A tyrosine on one helix of ClgR, a transcriptional regulator from Actinomycetota, offers an aromatic ring for a binder to lean on. The site it belongs to also holds leucines, a glutamate, a loop serine and several positively charged side chains. The binder here is a nanobody of 121 residues.

The target sequence: MTTLLREVIGDVLRRARVEQGRTLREVSDSARVSLGYLSEVERGRKEPSSELLGSICGALDVPLSKVLTEAADEMAHEESIAAAVEKASTAGIDVSTKVVIPHVSSMAVA

The starting nanobody: EVQLVESGGGLVQPGGSLRLSCAASGFTFDDYAMSWVRQAPGKGLEWVATINDDGEVIDYVDSVKGRFTISRDNAKKSLYLQMNSLRAEDTAVYYCAKTEFLPFGLIIDYRGQGTLVTVSS

The two are predicted to dock like this:
């Protein structure tokens, strides 16, 4: 319940930029947004309009749909962890027994 | 309620250095980007430099790159501008500004009296 969509989207965008080896300035110039604004989007402090998000995705050469799919996958993962913890609590299971659920960026493979 | 008090200006010869300071109060300094802007005699305002809230994003107008360094101290609620290799064209009143980022620009909120920098041989 505490993970905001803008935070997840910002992280997805940041990871895409970093994986491409591009600087914040290079992407902000290509997207025609200010450097500080793009920084705040990546940090989850700004919610860009759909038009601005599209421009940023265009600058990154990443389809908006892929960004949204990765964001949705990350949110679904967080939601499943929270549900598992809640069920373990109500069943009296020792929640200190850790279950590692792999980060599922590979879900896009299928 | 927002208060910005600039200091450190003066008369300096070309090639000299000055360090400007800005004391901020009346807002949560740590949550805002900050900028220096300047106004030369008879001219409009010119943006000089911006630093974001944690100091990791910094930008300068091309004419001062390599000569000026913006910094901040969030514990002291203070903004600084180190000005080296000063030139006559740097002569201006310098203002400290609370700043917010827009997609295509900045919101610049300056309120102080500014501090005068005069570069003259």
């Amino acid at each position: 319940m505490t993970t905001l969509l803008r935070e997840v989207i910002g992280d997805v965008l940041r990871r895409a930029r970093v994986e491409q080896g591009r600087t914040l300035r290079e992407v902000s110039d290509s997207a025609r947004v200010s450097l500080g604004y793009l920084s705040e989007v990546e940090r989850g402090r700004k919610e860009p309009s759909s038009e601005l998000l599209g421009s940023i995705c265009g600058a990154l050469d990443v389809p908006l749909s892929k960004v949204l799919t990765e964001a949705a996958d990350e949110m679904a993962h967080e939601e499943s962890i929270a549900a598992a913890v809640e069920k373990a609590s109500t069943a009296g299971i020792d929640v200190s027994t850790k279950v590692v659920i792999p980060h599922v960026s590979s879900m896009a493979v299928a | 309620e927002v208060q910005l008090v600039e200091s450190g200006g003066g008369l300096v010869q070309p090639g000299g250095s000055l360090r400007l300071s800005c004391a901020a109060s009346g807002f949560t300094f740590d949550d805002y980007a900050m900028s220096w802007v300047r106004q030369a005699p008879g001219k409009g305002l010119e943006w000089v430099a911006t630093i974001n809230d944690d100091g990791e994003v910094i930008d300068y107008v091309d004419s001062v790159k390599g000569r000026f360094t913006i910094s901040r101290d969030n514990a002291k609620k203070s903004l600084y501008l180190q000005m080296n290799s000063l030139r006559a064209e740097d002569t201006a009143v310098y203002y400290c500004a609370k700043t917010e980022f827009l997609p295509f620009g900045l919101i610049i909120d300056y309120r102080g009296q500014g501090t005068l920098v005069t570069v003259s041989s």

All structures and outcomes below are computed rather than measured, so read them as plausible but untested predictions. Residues are numbered sequentially along each chain, without an antibody numbering scheme.

At the start, two nanobody loops meet the target. In CDR2, D53, D54 and D59 form salt bridges with target arginines, while V57 rests against the target's L35. In CDR3, residues 101 to 104 lie over the target's S34, G36, Y37, E40 and L52. Each mutant carries two mutations in the nanobody and is compared with the current lead, the best design up to that point.

## Two aromatic rings in CDR3

Do P to W at position 103 and G to Y at position 105 disrupt association with the target? Yes, predicted association is severely disrupted.

In the lead, P103 nestles against the target's Y37 and L52 and makes a backbone-to-backbone hydrogen bond with its S34, which G105 only grazes. The mutant cannot be placed reliably on the target. Two large rings may overcrowd a stretch shaped by a rigid proline and a tiny glycine.

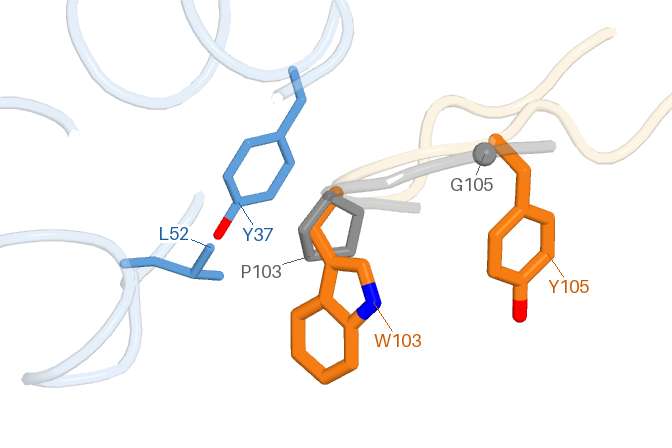
P to W at position 103 and G to Y at position 105, with old side chains in gray, new ones in orange, and target Y37 and L52 in blue. The close-ups each come from a single predicted structure, whose polar contacts are dashed; the text follows the consensus of the predictions, so the two can differ.

## Positions 54 and 101

Does the mutant with D to E at position 54 and F to L at position 101 lose affinity? Yes, it is predicted to.

D54 pairs with the target's R43, and F101 lies across its G36, Y37 and E40. Both mutations look conservative, yet no dependable binding pose emerges. A longer acid could misalign the salt bridge, or leucine could cover less of the helix than a flat ring does.

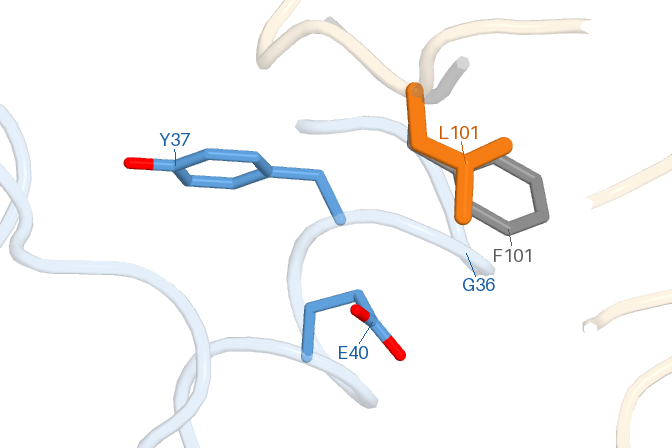
F to L at position 101, beside target G36, Y37 and E40.

## Neighbors at 102 and 103

Suppose L to R at position 102 and P to L at position 103 were present. Would the nanobody become a poorer binder? Yes, a far poorer one in the prediction.

Both original residues hydrogen-bond to the target's S34 through their backbones. The mutant's placement is uncertain. Losing proline may loosen that backbone, and arginine brings positive charge to a site already rich in it.

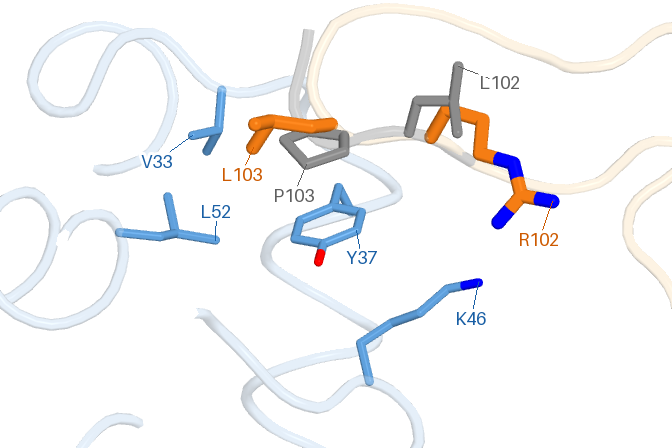
L to R at position 102 and P to L at position 103, with target V33, Y37, K46 and L52.

## Moving an acid within CDR2

Which direction does binding move with D to S at position 53 and V to D at position 57? Sharply downward, as modelled.

D53 bridges the target's R43 and R45, and V57 touches its L35. Serine cannot supply that charge, and aspartate is a poor partner for leucine. Either could matter, but the mutant gives no trustworthy pose to inspect.

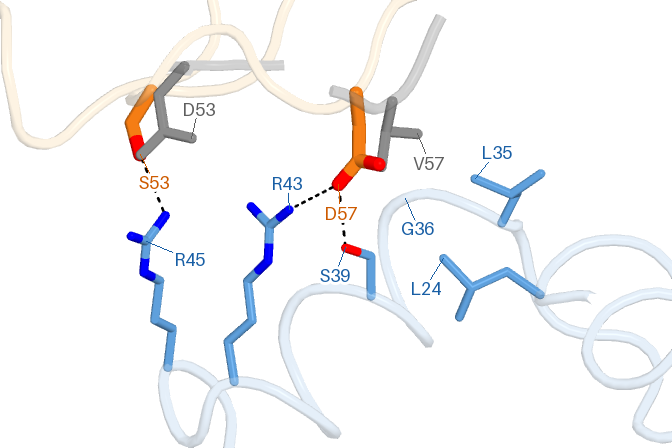
D to S at position 53 and V to D at position 57, among target L24, L35, G36, S39, R43 and R45.

## Polar residues at 101 and 105

What is the verdict on F to N at position 101 with G to T at position 105: tighter, looser or the same? Predicted binding is about the same.

N101 keeps the ring's contacts with the target's G36, Y37 and E40, and adds a hydrogen bond to E40 and a backbone one to K46. T105 makes no lasting contact. Elsewhere, the nanobody's D31 gains a salt bridge with target R45, while its D53 comes near the like-charged target E40. Gains and costs may cancel, and the starting design remains the lead.

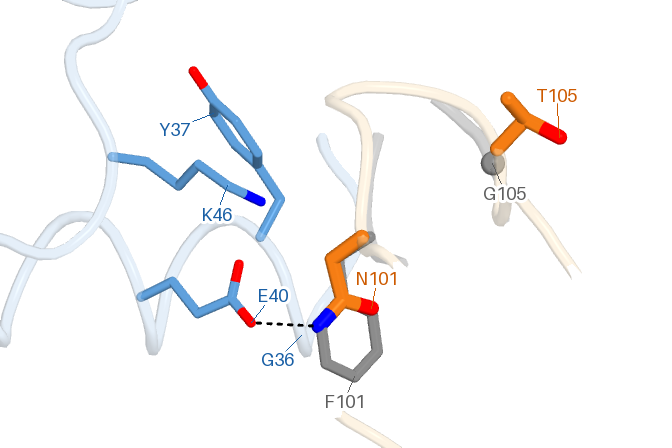
F to N at position 101 and G to T at position 105, with target G36, Y37, E40 and K46.

## Glutamate and glutamine in CDR3

Is the mutant with L to E at position 102 and G to Q at position 105 an improvement or a regression? An improvement in predicted binding, and it becomes the current lead.

E102 keeps the backbone hydrogen bond to the target's S34, while Q105 gives up glycine's faint touch there. An acid might suit this positively charged site, but no new contact explains the gain.

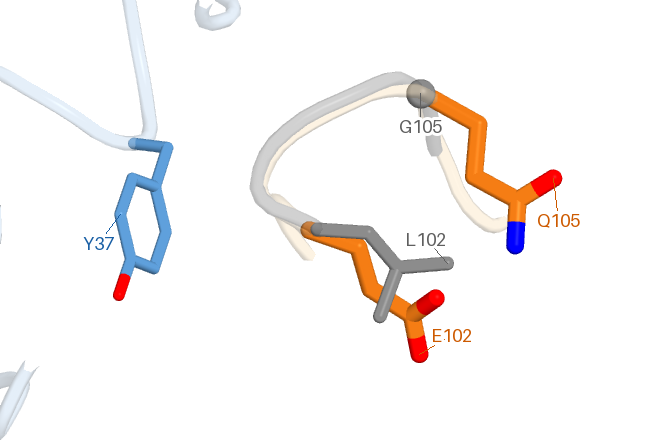
L to E at position 102 and G to Q at position 105, near target Y37.

## Smaller residues at 32 and 105

Do Y to S at position 32 and Q to G at position 105 disrupt association? No, they are predicted to promote it, and both carry forward.

The nanobody's position 32, in CDR1, has no stable target contact before or after. The restored G105 again brushes the target's S34, which is too little to account for the result. The lead now differs from the start by S32 and E102.

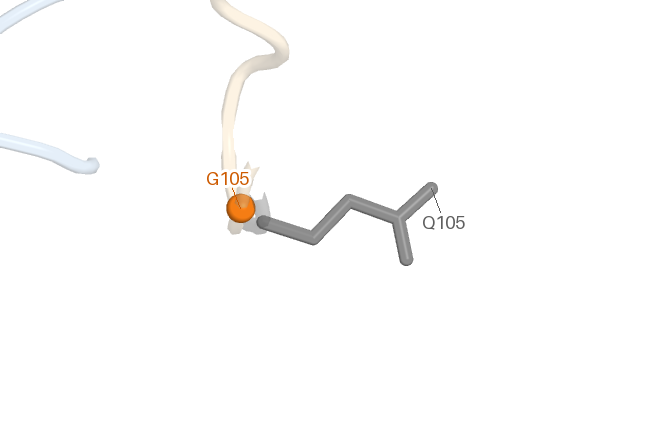
Q to G at position 105, with no target residue close enough to draw.

## The flanks of CDR3

Does the mutant with T to I at position 99 and I to S at position 107 lose affinity? No, it gains predicted affinity and takes over as the current lead.

Neither position holds on to the target in either form. However, the nanobody's E100 now makes a salt bridge with the target's K46. The two mutations may act indirectly, adjusting the loop so that an existing acid reaches a partner.

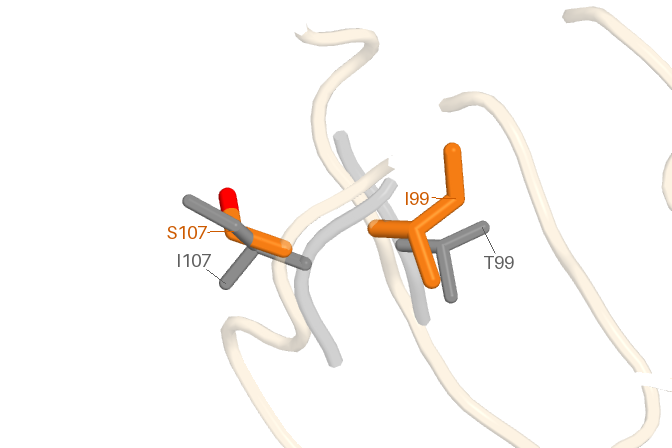
T to I at position 99 and I to S at position 107, with no target residue near enough to show.

## Rings at 58 and 102

Suppose I to F at position 58 and E to Y at position 102 were present. Would this be a poorer binder? Yes, it is expected to be.

The backbone hydrogen bonds survive, from position 58 to the target's R25 and from 102 to its S34. But the nanobody's D59 slips off target L35, and its E100 approaches target E40. The bulkier residues may shift the interface, costing packing and bringing two acids together.

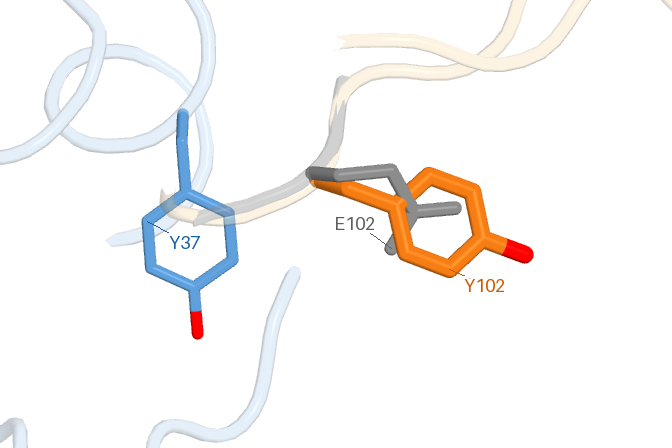
E to Y at position 102, next to target Y37.

## Positions 31 and 103

Which way does binding move with D to Q at position 31 and P to L at position 103? Steeply downward in the prediction.

D31 only skims the target's R45, whereas P103 engages its S34, Y37 and L52. The mutant finds no convincing pose. Losing proline is the likelier cause, since leucine is hydrophobic too but lacks the ring that constrains the backbone.

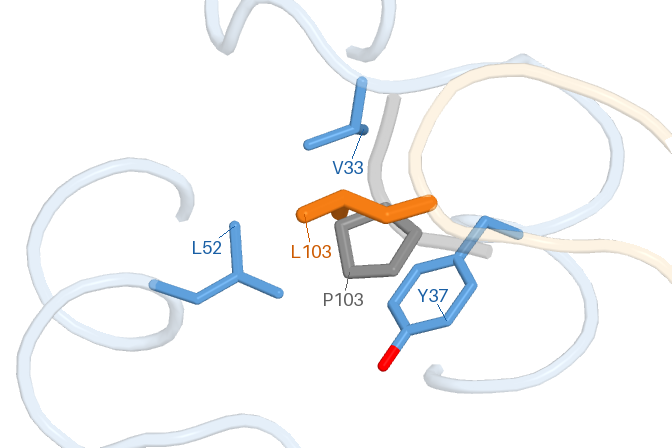
P to L at position 103, with target V33, Y37 and L52.

## Positions 59 and 101

Is binding tighter, looser or the same with D to E at position 59 and F to L at position 101? Looser, as computed.

E59 retains the salt bridge to the target's R25 and the contact with its L35. L101 still reaches target G36 and E40 but loses Y37, suggesting that leucine fills this surface less well. The nanobody's I58 also loses its backbone hydrogen bond to R25, and its D53 sits close to the negative charge of E40.

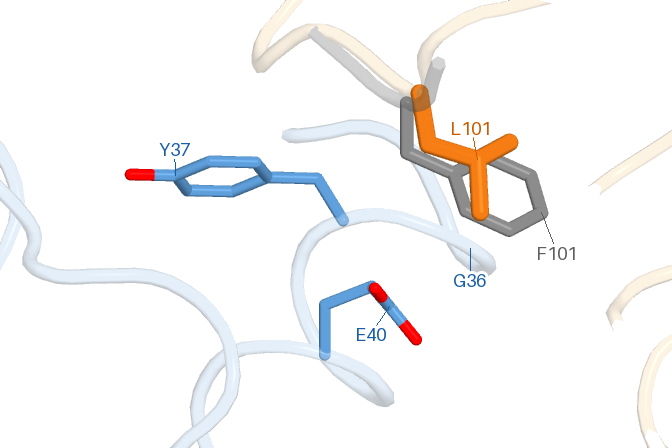
F to L at position 101, shown against target G36, Y37 and E40.

## Histidine and glutamine in CDR3

Do P to H at position 103 and G to Q at position 105 make an improvement or a regression? A large regression in predicted binding.

The mutant has no reliable pose, so proline's contacts with the target's S34, Y37 and L52 have no clear replacement. Because Q105 appears in an earlier lead, suspicion falls mainly on histidine, which is larger and more polar than proline.

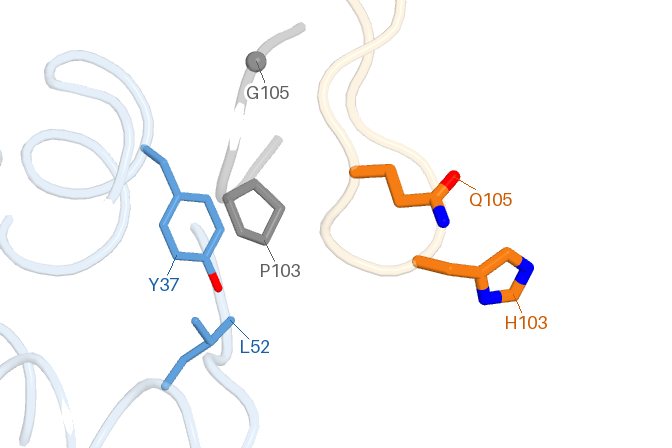
P to H at position 103 and G to Q at position 105, laid onto the lead's pose beside target Y37 and L52.

## Replacing acids at 30 and 102

Do D to S at position 30 and E to I at position 102 disrupt association? No, predicted association is essentially unaffected, and the lead stays as it is.

Position 30 makes no persistent contact either way, and I102 keeps the hydrogen bond to the target's S34. That bond uses the nanobody's backbone, which may be why very different side chains can serve here. A negative charge at 102 does not appear essential.

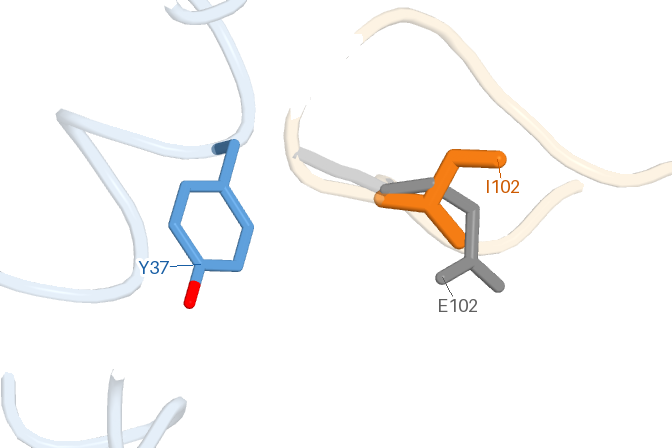
E to I at position 102, near target Y37.

## Positions 57 and 104

Does the mutant with V to Y at position 57 and F to I at position 104 lose affinity? Yes, the predicted loss is large.

Y57 reaches the target's G36 as well as L35, but I104 gives up phenylalanine's packing against target L52 and merely grazes target R32. The nanobody's I58 and D59 both let go of target R25, and D59 also leaves L35. Its D31 gains a salt bridge to target R45, while its D53 nears the like-charged target E40. Both loops lose contacts, so neither mutation can be singled out.

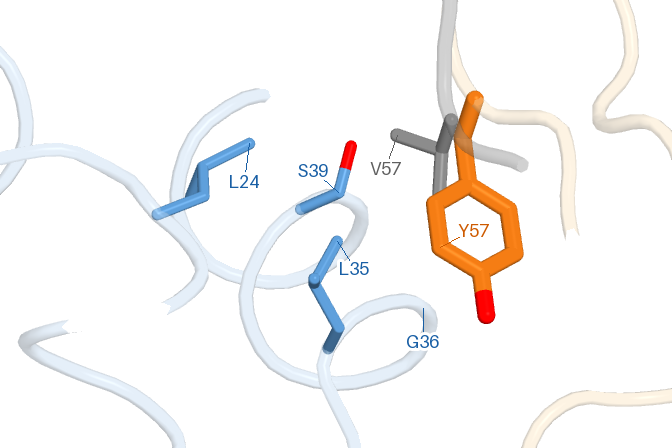
V to Y at position 57, among target L24, L35, G36 and S39.

## Glycine at 53, aspartate at 58

Suppose D to G at position 53 and I to D at position 58 were present. Would the nanobody bind more poorly? Yes, much more poorly by prediction.

G53 forfeits both salt bridges to the target's R43 and R45. D58 keeps the backbone bond to target R25, touches L35 and hydrogen-bonds to the backbone of G36, but the nanobody's V57 and D59 both come off L35. Its D31 picks up target R45, and its E100 approaches another acid, target E40. The new contacts apparently cannot repay the lost ones.

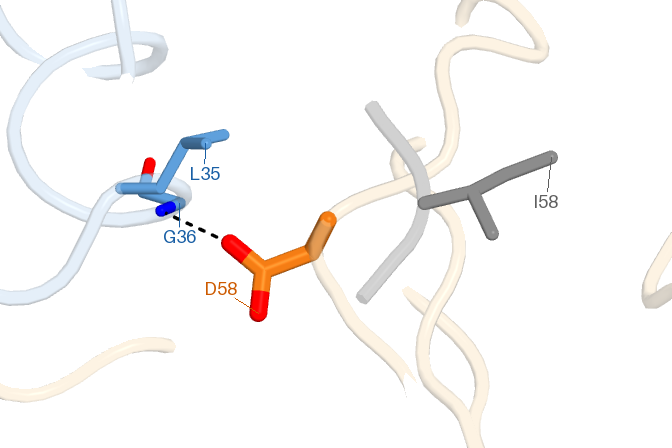
I to D at position 58, beside target L35 and G36.

## Replacing acids at 59 and 102

Where does binding go with D to F at position 59 and E to R at position 102? Far downward, according to the prediction.

In the lead, D59 pairs with the target's R25 and touches its L35, while E102 bonds to its S34. The mutant's position is unresolved. Phenylalanine cannot form a salt bridge, and arginine reverses a charge, so together they probably match this basic surface less well.

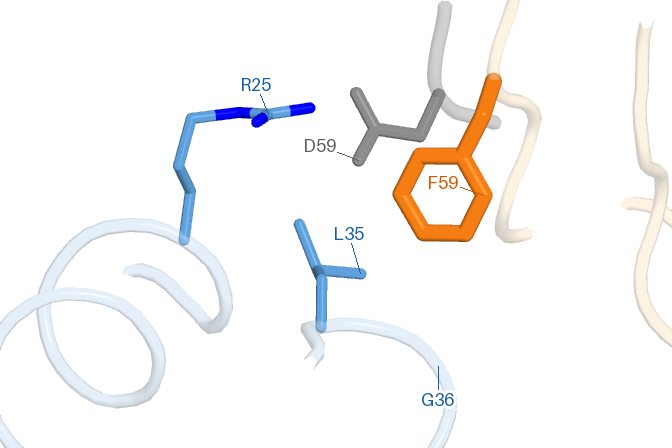
D to F at position 59, with target R25, L35 and G36.

## Glycine at 53, aspartate at 57

What is the verdict on D to G at position 53 with V to D at position 57: tighter, looser or the same? Modelled binding is looser.

G53 again abandons the target's R43 and R45. D57 recovers a salt bridge to R43 and both touches and hydrogen-bonds to target S39, which may soften the loss. Yet neither it nor the nanobody's D59 now rests on target L35, and the nanobody's E100 lies near the like-charged target E40.

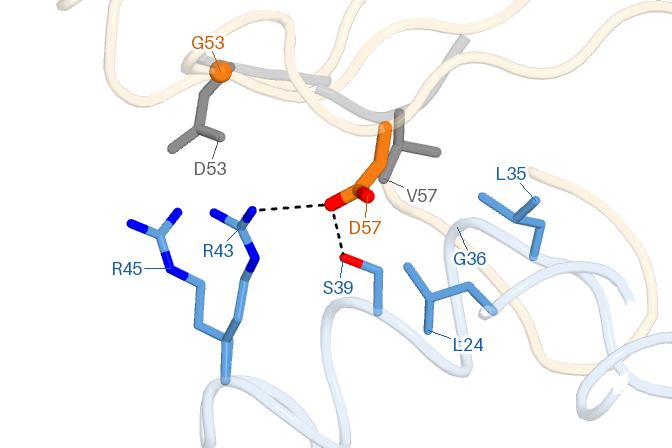
D to G at position 53 and V to D at position 57, with target L24, L35, G36, S39, R43 and R45.

## Two serines in CDR3

Is the mutant with F to S at position 101 and G to S at position 105 an improvement or a regression? A severe regression in computed binding.

No credible pose remains. Serine may be too short to span the target's G36, Y37 and E40 as both phenylalanine and asparagine do. Replacing G105, which lightly touches target S34, could also contribute.

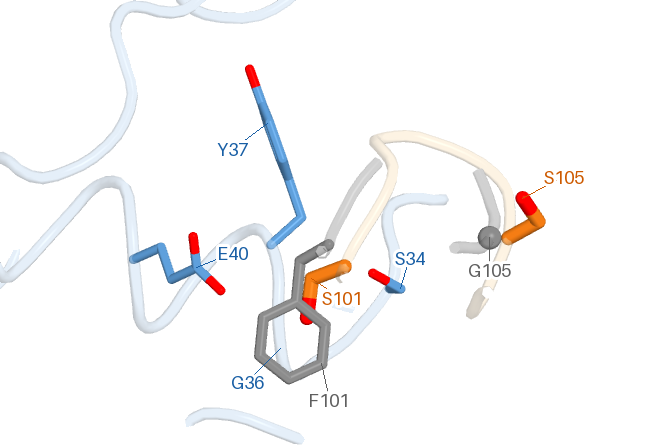
F to S at position 101 and G to S at position 105, with target S34, G36, Y37 and E40.

## Valine and glutamine in CDR3

Do P to V at position 103 and G to Q at position 105 disrupt association? Yes, predicted association suffers greatly.

Valine is hydrophobic and close to proline in size, yet the mutant cannot be positioned with confidence. This suggests that the fit against the target's S34, Y37 and L52 depends on proline's backbone shape, although position 103 is never changed alone.

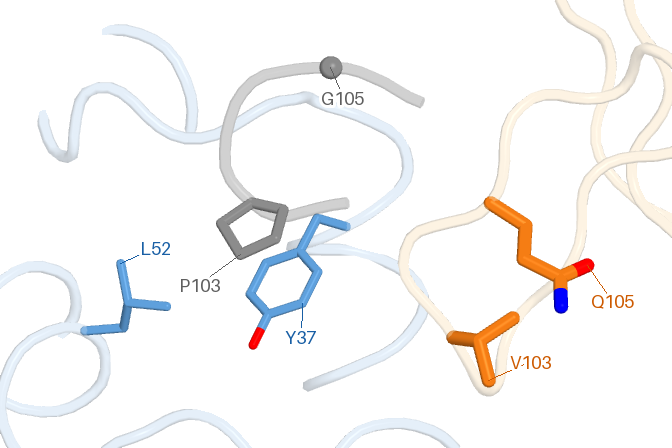
P to V at position 103 and G to Q at position 105, overlaid on the lead's pose with target Y37 and L52.

## What ClgR wants from a binder

The best design overall is the current lead: EVQLVESGGGLVQPGGSLRLSCAASGFTFDDSAMSWVRQAPGKGLEWVATINDDGEVIDYVDSVKGRFTISRDNAKKSLYLQMNSLRAEDTAVYYCAKIEFEPFGLSIDYRGQGTLVTVSS

It carries Y to S at position 32, T to I at position 99, L to E at position 102 and I to S at position 107. It is predicted to bind far better than the start, with moderate confidence in the modelled interface.

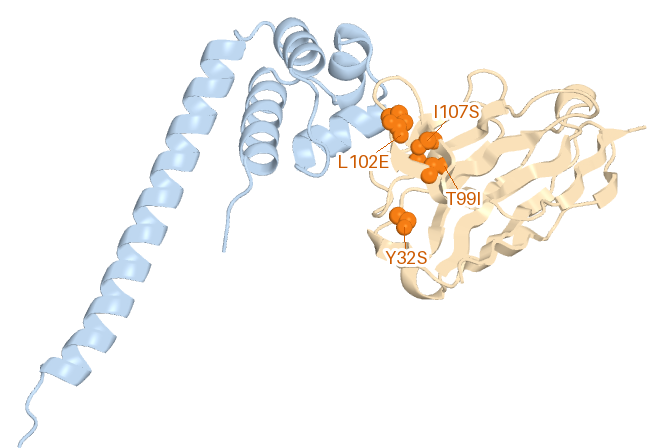
The whole final complex, with the target in pale blue, the nanobody in pale orange and side chains that differ from the start as orange spheres.

The predictions favor acids placed to meet the target's positive charges: D53 for R43 and R45, D59 for R25, and E100 for K46. In CDR2 they also favor a compact hydrophobic V57 against the target's L35, with the backbone of I58 bonded to its R25.

In CDR3, they favor proline at 103 against the target's S34, Y37 and L52, and phenylalanine at 104 on L52. Position 101 does best with a side chain that reaches target Y37 as well as G36 and E40, as phenylalanine does and asparagine can. Position 102 bonds through its backbone and accepts glutamate or isoleucine. Residues without direct contacts, such as the pair at 99 and 107, can matter too.

Since the mutations come in pairs, lessons about single positions remain inferences. With that caution, the predictions argue against replacing the nanobody's P103, removing its acids at 53 or 59, putting leucine or serine at 101, placing arginine at 102, or introducing aspartate or a bulky ring at 57 or 58.